# Substitutions in an antibody Fv modelled against Cas2

A tyrosine at the end of a helix, just ahead of a short proline-rich loop, marked the site examined here on the CRISPR-associated endoribonuclease Cas2 from Negativicutes. All structures were models, and every effect on binding was computed rather than measured.

The target sequence, possibly a single domain, was: MRLILMFDLPTNTSTDKKNYNTFKKHIVNLGFCMLQYSIYTRIVKNNDDADKYIHRLKYNIPPKGSIRLLKITEKQYSNMLILQGNITYSEQLLENINQIIDL

The starting Fv was: VH: DVKLQESGGGSVKLGGSLKLSCVVSGFTIEDYAISWVRQTPEKRLELVAVINIFPGNTYYPDNVKGRFTISRDNAENTLYLQMSSLKSEDTALYYCARGAEHDVAYAYWGQGTSVTVSS VL: DIQLTQSPASLAVSLGQRATISCRASQSISEGSSRRLHWYQHKPGQPPKLLIKYVDELASGVPARFSGSGSGTDFTLNIHPVEEEDTATYYCQHTDGLPSTFGGGTKLEIK

Structure prediction before any mutation:
Amino acid sequence: MRLILMFDLPTNTSTDKKNYNTFKKHIVNLGFCMLQYSIYTRIVKNNDDADKYIHRLKYNIPPKGSIRLLKITEKQYSNMLILQGNITYSEQLLENINQIIDL
Amino acid sequence: DVKLQESGGGSVKLGGSLKLSCVVSGFTIEDYAISWVRQTPEKRLELVAVINIFPGNTYYPDNVKGRFTISRDNAENTLYLQMSSLKSEDTALYYCARGAEHDVAYAYWGQGTSVTVSS
Amino acid sequence: DIQLTQSPASLAVSLGQRATISCRASQSISEGSSRRLHWYQHKPGQPPKLLIKYVDELASGVPARFSGSGSGTDFTLNIHPVEEEDTATYYCQHTDGLPSTFGGGTKLEIK
């Protein structure tokens, strides 16, 4: 099971920029890895494990913006089409780096 | 090692003020939500205040709201609890506490600092 | 606010026997799952010690004779076999929103 975290946070003020960077640091500390700009993923064992991470995220929510979380199966994630570009360095490390996805 | 050390407790008269400090080491104070929890003379544990990683996000239960202020100094790795308008029911042992792995269950506690409010 | 009621208020158990401590919530602890209940051991002169997080997950360094179970409104801490060093007050805590609250405590003594 994999969590996909997606966010759109304001960066207009110095406080907004600080909150943006604080949130990114927080989710990296929770073991999320960047997939694409403002899209992060984390592998979880099951729904109970997912709930722990959802709880930890809810404990530290920035005051502004939009934050969304999606739970998907590993099969759904592995079936993701890469229409442009390559797998990320983080994906290579998690997938025993010698795997190549044809584009 | 994660360590928390409270100080600033003492005896204070009804309606008085007191500022508690909690110096932390082994982690960056701004990266974790941190709480003040107190133990009353009746051995009850009560949440007193929470500050999360976003400084504007603080919480106070109703019995201390408006009288207590939680804050932190990130440069000094120090958490504060400013207490005012103190009442006899505020007599307690005050702990600072932090969760493990950004959990809200408190895995790390200080030794506590004692506050006595007397007439 | 969610109130936690612990029972019994005090308990005396013979060395090597089973101690069972109950924690009941005034309403279901369920935003998603009922995983947001934790247990602490508190000995005089020491800070509280986290024993169990998320109902049944042992905290680091806690011996396997401690175990937790429960769901919804009813949760249990078991100690088997009970040892001399287990003399303490035990607290449950919920973290299903704010305020997070603690149970009133259960004092365990070895007879």

Numbering runs sequentially along each chain. Antibody residues are labelled VH or VL, and unlabelled residues belong to Cas2. Initially, CDR-H2 lay against Asn19, Thr22, Phe23, His26 and the loop from Asn60 to Pro63. CDR-H3 and VL faced the helix running from Asp48 to that tyrosine, Tyr59. Each mutant was built on, and compared with, the best design so far.

## 1. VH D31Y and N52M

Together, VH D31Y and N52M were predicted to be harmful. VH Asp31 in CDR-H1 had formed a salt bridge with Lys25, and VH Asn52 in CDR-H2 a hydrogen bond to the Tyr59 backbone. Neither replacement preserved that chemistry, although the mutant could not be placed reliably enough to confirm either loss.

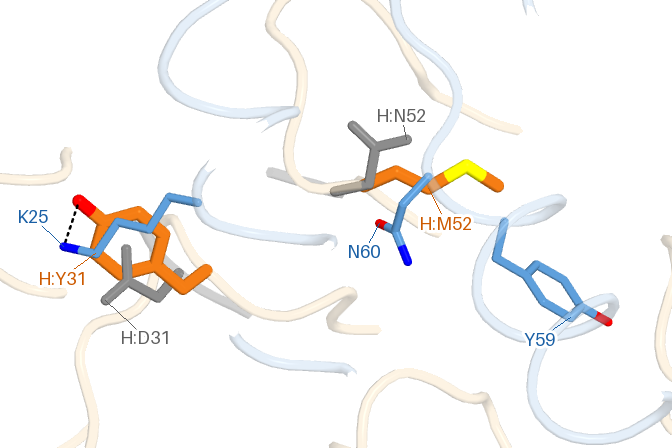
VH N52M and D31Y with Lys25, Tyr59 and Asn60, showing old side chains in gray, new ones in orange and target residues in blue. These views use one predicted model apiece and draw its polar contacts as dashes; only those that persist from model to model count as bonds in the text.

## 2. VH D103N and VL S33V

VH D103N with VL S33V was expected to hurt. VH Asp103 in CDR-H3 had paired with Arg56, while VL Ser33 in CDR-L1 grazed Asp48 and Asp51. Removing the charge, or putting a hydrophobic group near these acids, may have been responsible, but the modelled complex was uncertain.

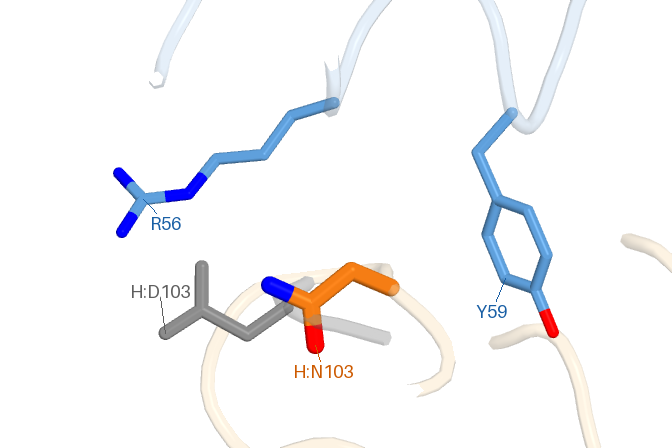
VH D103N with Arg56 and Tyr59, the mutant being overlaid on the earlier design's pose.

## 3. VH P55I and VL L98M

The combination of VH P55I and VL L98M was predicted to be helpful and was kept. VH Pro55 in CDR-H2 had made no lasting contact. Isoleucine packed against Thr15 and Lys18, and its backbone hydrogen-bonded to Asn19, plausibly using the amide hydrogen that proline lacks. VL position 98 in CDR-L3 stayed unengaged, though its contribution was not tested separately.

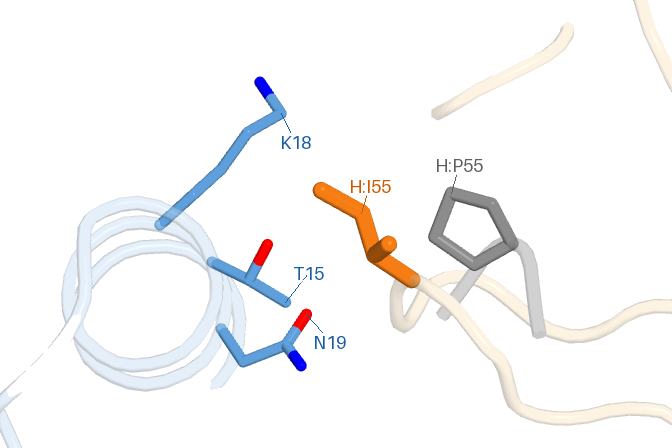
VH P55I beside Thr15, Lys18 and Asn19.

## 4. VH N57S and H102D

VH N57S and H102D were jointly expected to help, and both were carried forward. VH Ser57 in CDR-H2 preserved the asparagine's hydrogen bond to the Ile61 backbone. In CDR-H3, VH His102 had rested on His26, whereas aspartate engaged Arg56 through packing, a backbone hydrogen bond and a salt bridge. This charge pairing may have outweighed the lost contact between VH Phe54 and Pro63.

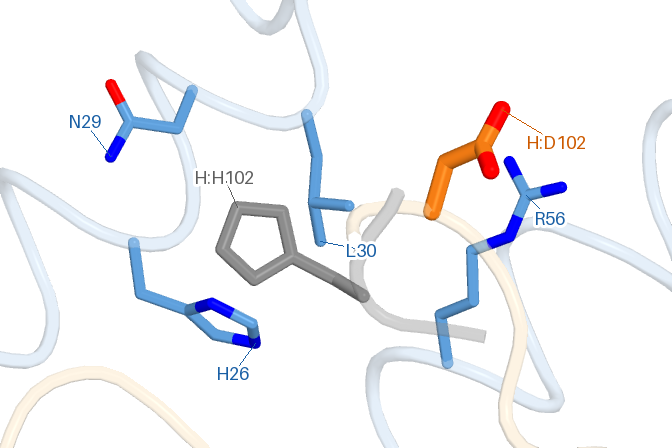
VH H102D with His26, Asn29, Leu30 and Arg56.

## 5. VH V50L with VL G32V and R36W

Combining VH V50L with VL G32V and R36W was predicted to be helpful, making this the best design so far. VL Arg36 in CDR-L1 had paired with Asp51 and touched His55, but sat near the like-charged Lys58. Tryptophan hydrogen-bonded to Asp51 and lay across Asp51, Ile54, His55 and Lys58, probably trading repulsion for broad packing.

VH Leu50 only brushed Tyr59, as valine had, and VL Val32 came lightly against Asp51 and Lys71. Elsewhere, His55 gained a hydrogen bond from VL Tyr54 and packing from VL Thr95, while VH Asp102 lost its salt bridge. No substitution could be credited alone.

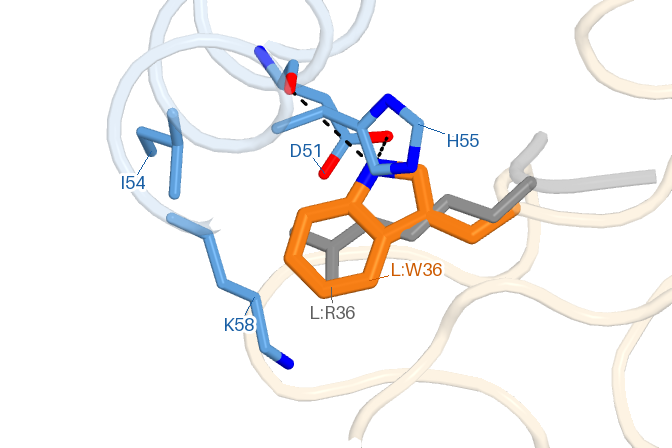
VL R36W with Asp51, Ile54, His55 and Lys58.

## 6. VH F54W and I55K

VH F54W plus I55K was expected to hurt severely. VH Phe54 had nestled among Asn19, Thr22, Phe23, Asn60, Ile61 and Pro62, with VH Ile55 against Thr15 and Lys18. No dependable binding geometry emerged. Tryptophan may have been too large, and lysine may have been repelled by Lys18.

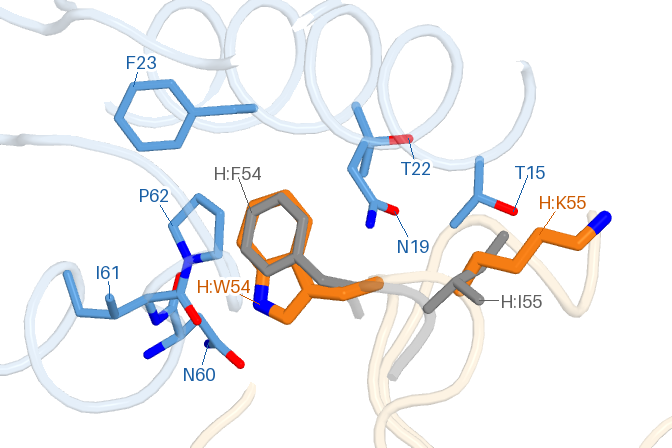
VH F54W and I55K with Thr15, Asn19, Thr22, Phe23, Asn60, Ile61 and Pro62.

## 7. VL S33G and G97K

The pair VL S33G and G97K was predicted to be harmful. VL Ser33 had by now been hydrogen-bonding to Asp51, which glycine, having no hydroxyl, merely grazed. Lysine in CDR-L3 lost the backbone hydrogen bond from VL Gly97 to Tyr59. VL Trp36 also left Ile54 and Lys58, and VL Tyr54 stopped bonding to His55, suggesting a wider loosening.

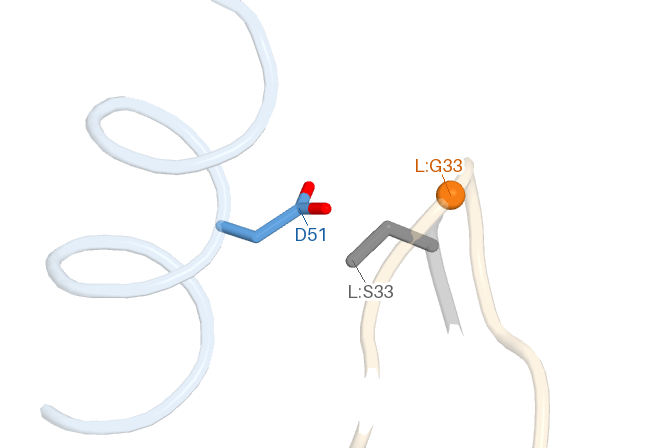
VL S33G beside Asp51.

## 8. VH F54L and D103P

A large penalty accompanied VH F54L and D103P, which were predicted to be very harmful. Leucine lacked the flat ring that had fitted between Phe23 and the target loop. VH Asp103 had no stable contact at this stage, but proline could have distorted CDR-H3. Without a trustworthy model, these explanations remained open.

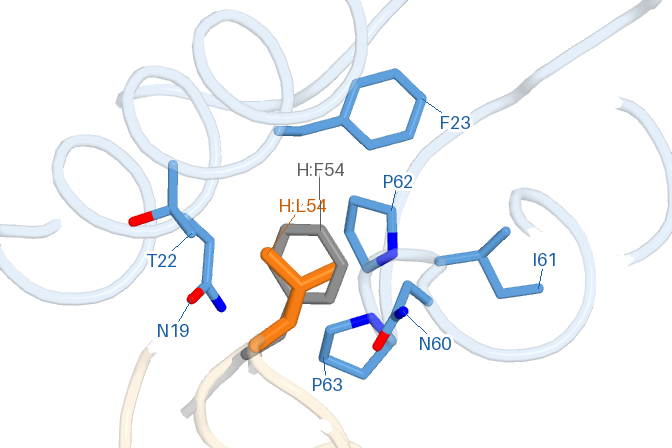
VH F54L with Asn19, Thr22, Phe23, Asn60, Ile61, Pro62 and Pro63.

## 9. VL G97E

On its own, VL G97E was expected to hurt. The backbone hydrogen bond to Tyr59 gave way to a glancing contact, VL Trp36 left Ile54, and VL Tyr54 disengaged from His55. Since lysine and glutamate both lost the backbone bond, glycine's small size or flexibility probably mattered more than charge.

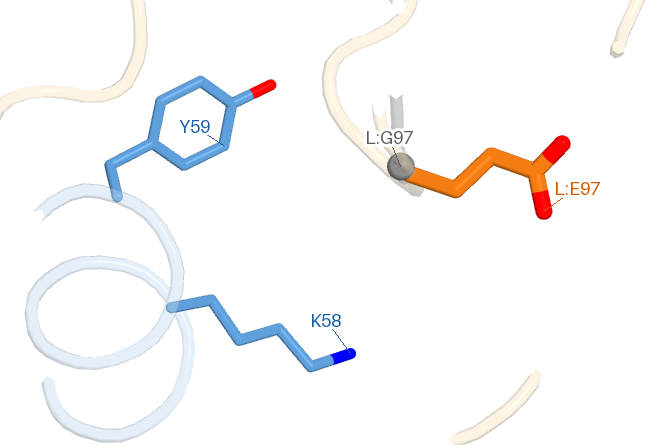
VL G97E with Lys58 and Tyr59.

## 10. VH F54R

The single substitution VH F54R was predicted to be severely harmful. It put a flexible, charged group where a ring had packed against Thr22, Phe23, Ile61 and Pro62, and the Fv could no longer be positioned with confidence. With the tryptophan and leucine mutants, this suggested a pocket suited to phenylalanine's shape and hydrophobicity, though only arginine was tested alone.

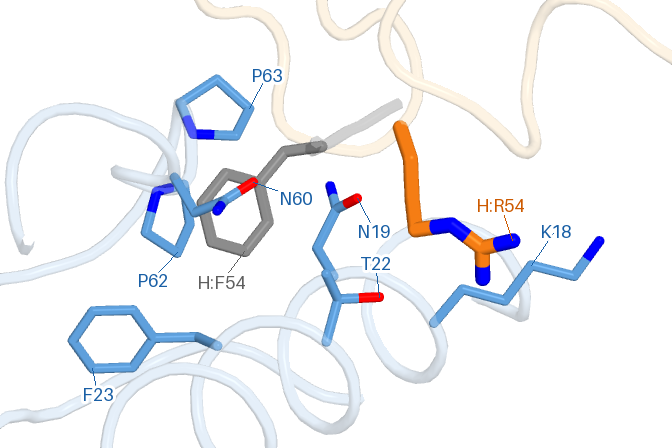
VH F54R with Lys18, Asn19, Thr22, Phe23, Asn60, Pro62 and Pro63.

## 11. VH D102Y

VH D102Y was expected to hurt. Aspartate had only skimmed Arg56, whereas tyrosine packed on His26 and Leu30 and made a backbone hydrogen bond to Asn60. New hydrogen bonds also joined VH Asn52 to Tyr59 and VL Asp96 to Lys58. These gains did not explain the outcome, although a negative charge near Arg56 may have been useful even without close pairing.

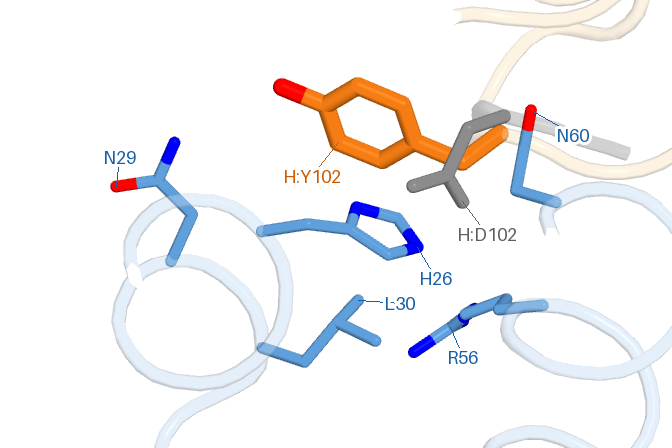
VH D102Y with His26, Asn29, Leu30, Arg56 and Asn60.

## 12. VL R35Y

The substitution VL R35Y was predicted to be harmful. VL Arg35 in CDR-L1 had packed against Asp48 and formed a salt bridge with it, while tyrosine found no steady partner. VL Trp36 lost Ile54 and Lys58, and VL Tyr54 lost Lys52, so the charge pair may have anchored the neighbouring packing.

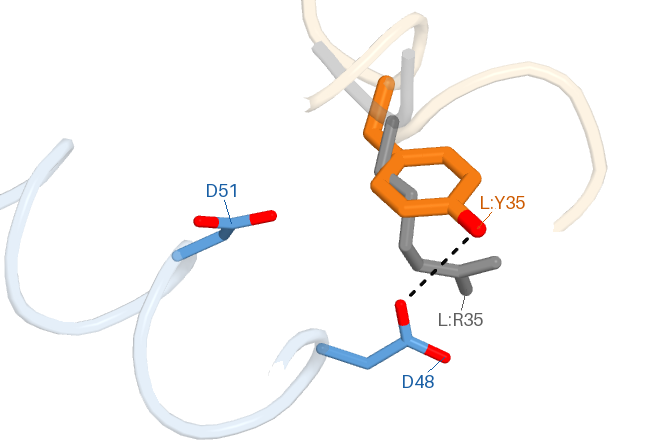
VL R35Y with Asp48 and Asp51.

## 13. VL S33R and W36Y

Introduced together, VL S33R and W36Y were expected to hurt greatly. Arginine lost the serine's hydrogen bond to Asp51 and formed no salt bridge in its place. Tyrosine bonded to the Asp51 backbone but packed only on His55, perhaps because its smaller ring could not span the helix face. VL Tyr54 also lost its packing on His55, and a new salt bridge between VH Glu30 and Lys18 did not compensate.

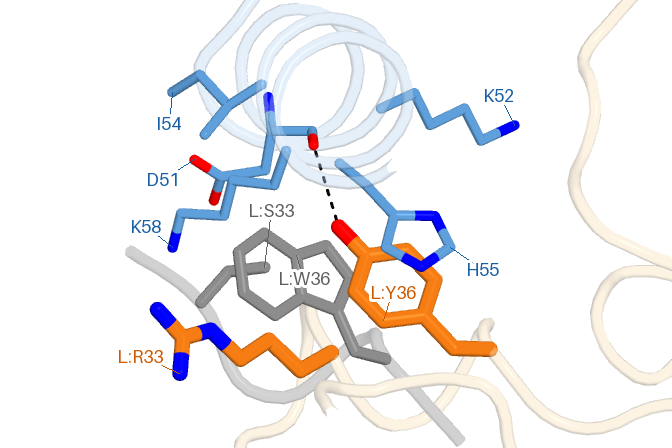
VL W36Y and S33R with Asp51, Lys52, Ile54, His55 and Lys58.

## 14. VL V32A and R35M

VL V32A with R35M was predicted to be harmful. Alanine retained a faint contact with Asp51 but not Lys71. Methionine, long but uncharged, failed to hold Asp48, while VL Trp36 left Ile54 and VL Tyr54 left His55. The resemblance to VL R35Y suggested that chain length could not replace the positive charge.

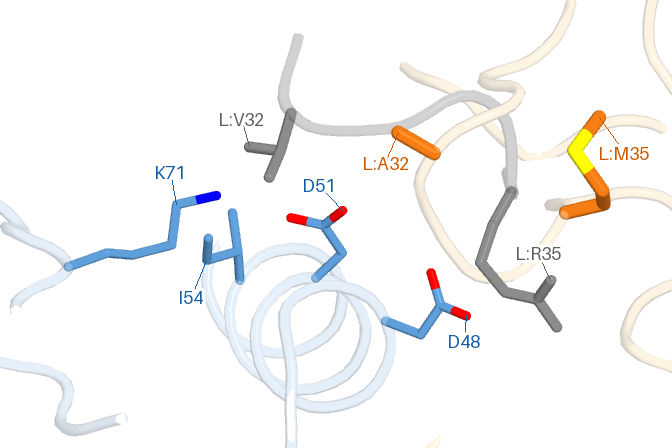
VL R35M and V32A with Asp48, Asp51, Ile54 and Lys71.

## 15. VL T95L and M98R

The CDR-L3 substitutions VL T95L and M98R were predicted to be harmless, with no clear gain, and were not kept. VL Thr95 had packed on and hydrogen-bonded to both His55 and Tyr59. Leucine kept the packing, with a backbone bond to His55. VL Met98 had come to rest on Tyr59, whereas arginine just reached Lys58. VH Asp103 regained Arg56 as VL Ser33 lost Asp51, so the changes may have cancelled.

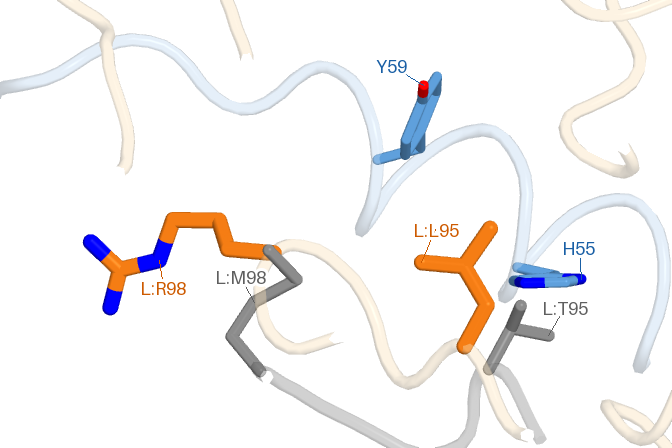
VL T95L and M98R with His55 and Tyr59.

## 16. VH I53V, G56V and D102S

VH I53V, G56V and D102S were together expected to hurt substantially. The shorter VH Val53 retained Thr22 and Asn60 but no longer reached His26. VH Val56 skimmed Pro63, as glycine had, while its neighbour VH Ser57 lost the bond to Ile61, hinting at strain in CDR-H2. VH Ser102 exchanged slight contact with Arg56 for hydrogen bonds to Asn60, and VL Asp96 bonded to Lys58. As with VH D102Y, new bonds did not rescue a mutant lacking the aspartate.

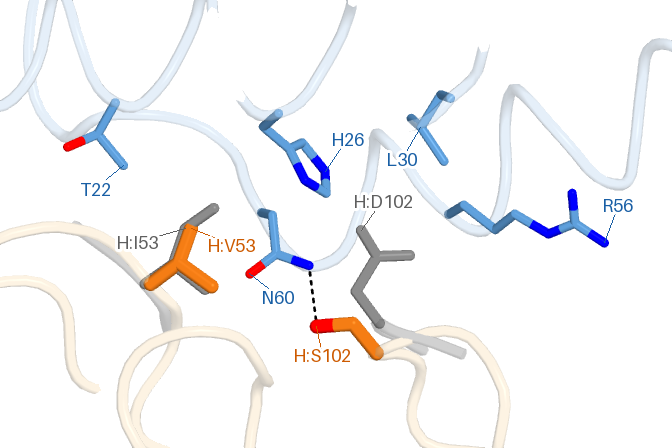
VH I53V and D102S with Thr22, His26, Leu30, Arg56 and Asn60.

## 17. VH I55F, D102I and D103N

The mutant carrying VH I55F, D102I and D103N was predicted to be very harmful. Phenylalanine might have crowded Thr15 and Lys18, where isoleucine had fitted. The other substitutions removed both acids near Arg56, although neither had been firmly engaged. The complex was too uncertain to distinguish these causes.

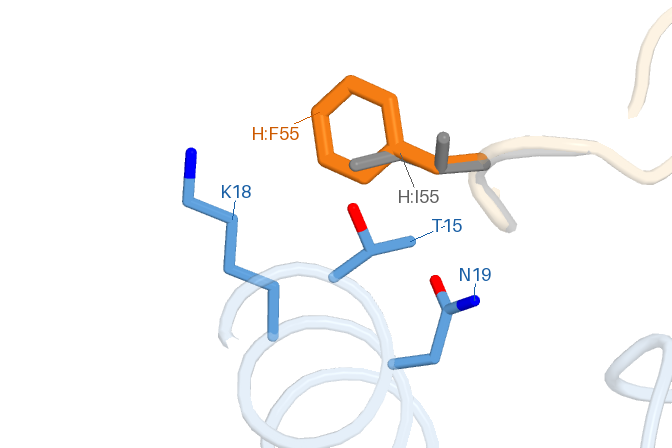
VH I55F beside Thr15, Lys18 and Asn19.

## 18. VL T95I

VL T95I alone was expected to help and was retained. Isoleucine gave up threonine's hydrogen bonds but still packed on His55 and Tyr59. VH Asn52 bonded to the Tyr59 backbone and VL His38 to His55, while the bonds from VL Ser33 to Asp51 and VL Tyr54 to His55 disappeared. A branched hydrophobe apparently suited these rings. Leucine had kept similar packing, but its effect could not be separated from that of VL M98R.

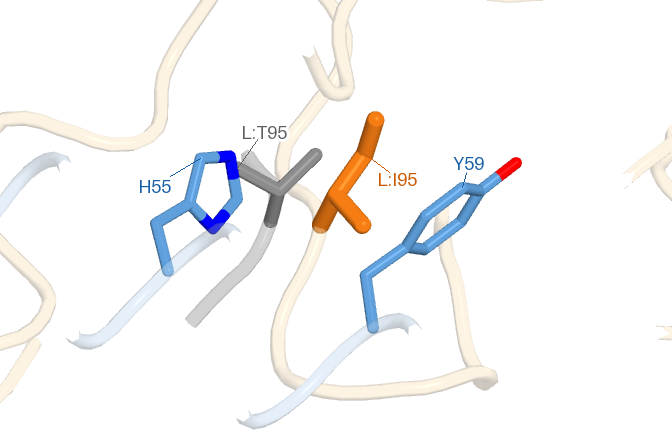
VL T95I with His55 and Tyr59.

## The resulting design and the preferences of Cas2

The best design overall carried VH V50L, P55I, N57S and H102D with VL G32V, R36W, T95I and L98M. Its interface was modelled with confidence, and it was predicted to bind far better than the starting Fv.

Its sequence was: VH: DVKLQESGGGSVKLGGSLKLSCVVSGFTIEDYAISWVRQTPEKRLELVALINIFIGSTYYPDNVKGRFTISRDNAENTLYLQMSSLKSEDTALYYCARGAEDDVAYAYWGQGTSVTVSS VL: DIQLTQSPASLAVSLGQRATISCRASQSISEVSSRWLHWYQHKPGQPPKLLIKYVDELASGVPARFSGSGSGTDFTLNIHPVEEEDTATYYCQHIDGMPSTFGGGTKLEIK

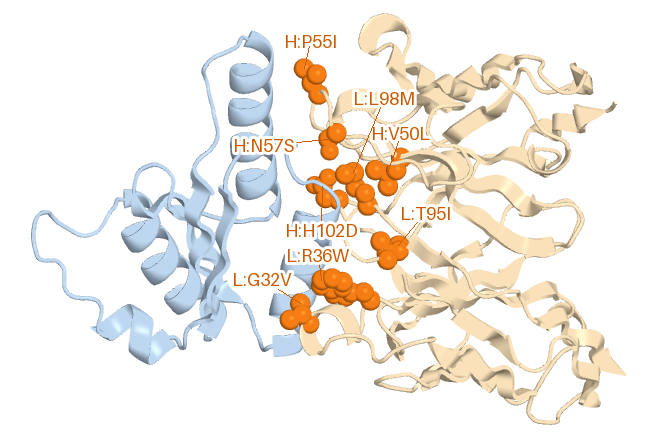
The final complex, with Cas2 in pale blue, the Fv in pale orange and side chains that differ from the start as orange spheres.

Between Phe23 and the target loop, the predictions favored phenylalanine at VH 54, flanked by isoleucines at VH 53 and 55 that reached His26 and Thr15. Small polar side chains at VH 52 and 57 bonded to the backbone of Tyr59 and Ile61.

Along the helix bearing His55 and Tyr59, they favored broad packing from VL Trp36, supported by VL Tyr54, VL Ile95 and VH Val104. Complementary charges bordered this surface: VL Arg35 met Asp48, VL Glu57 met Lys52, VL Asp96 met Lys58 and VH Asp103 met Arg56. Aspartate was also preferred at VH 102, despite having no firm final contact.

The clearest changes to avoid, each tested alone, were arginine at VH 54 and the replacement of VL Arg35 or VH Asp102 by tyrosine, or of VL Gly97 by glutamate. Combined substitutions also cautioned against resizing VH Phe54 or shrinking VL Trp36. Overall, the predictions favored well-fitted hydrophobic groups with matched charges around them, and extra contacts alone did not ensure a better design.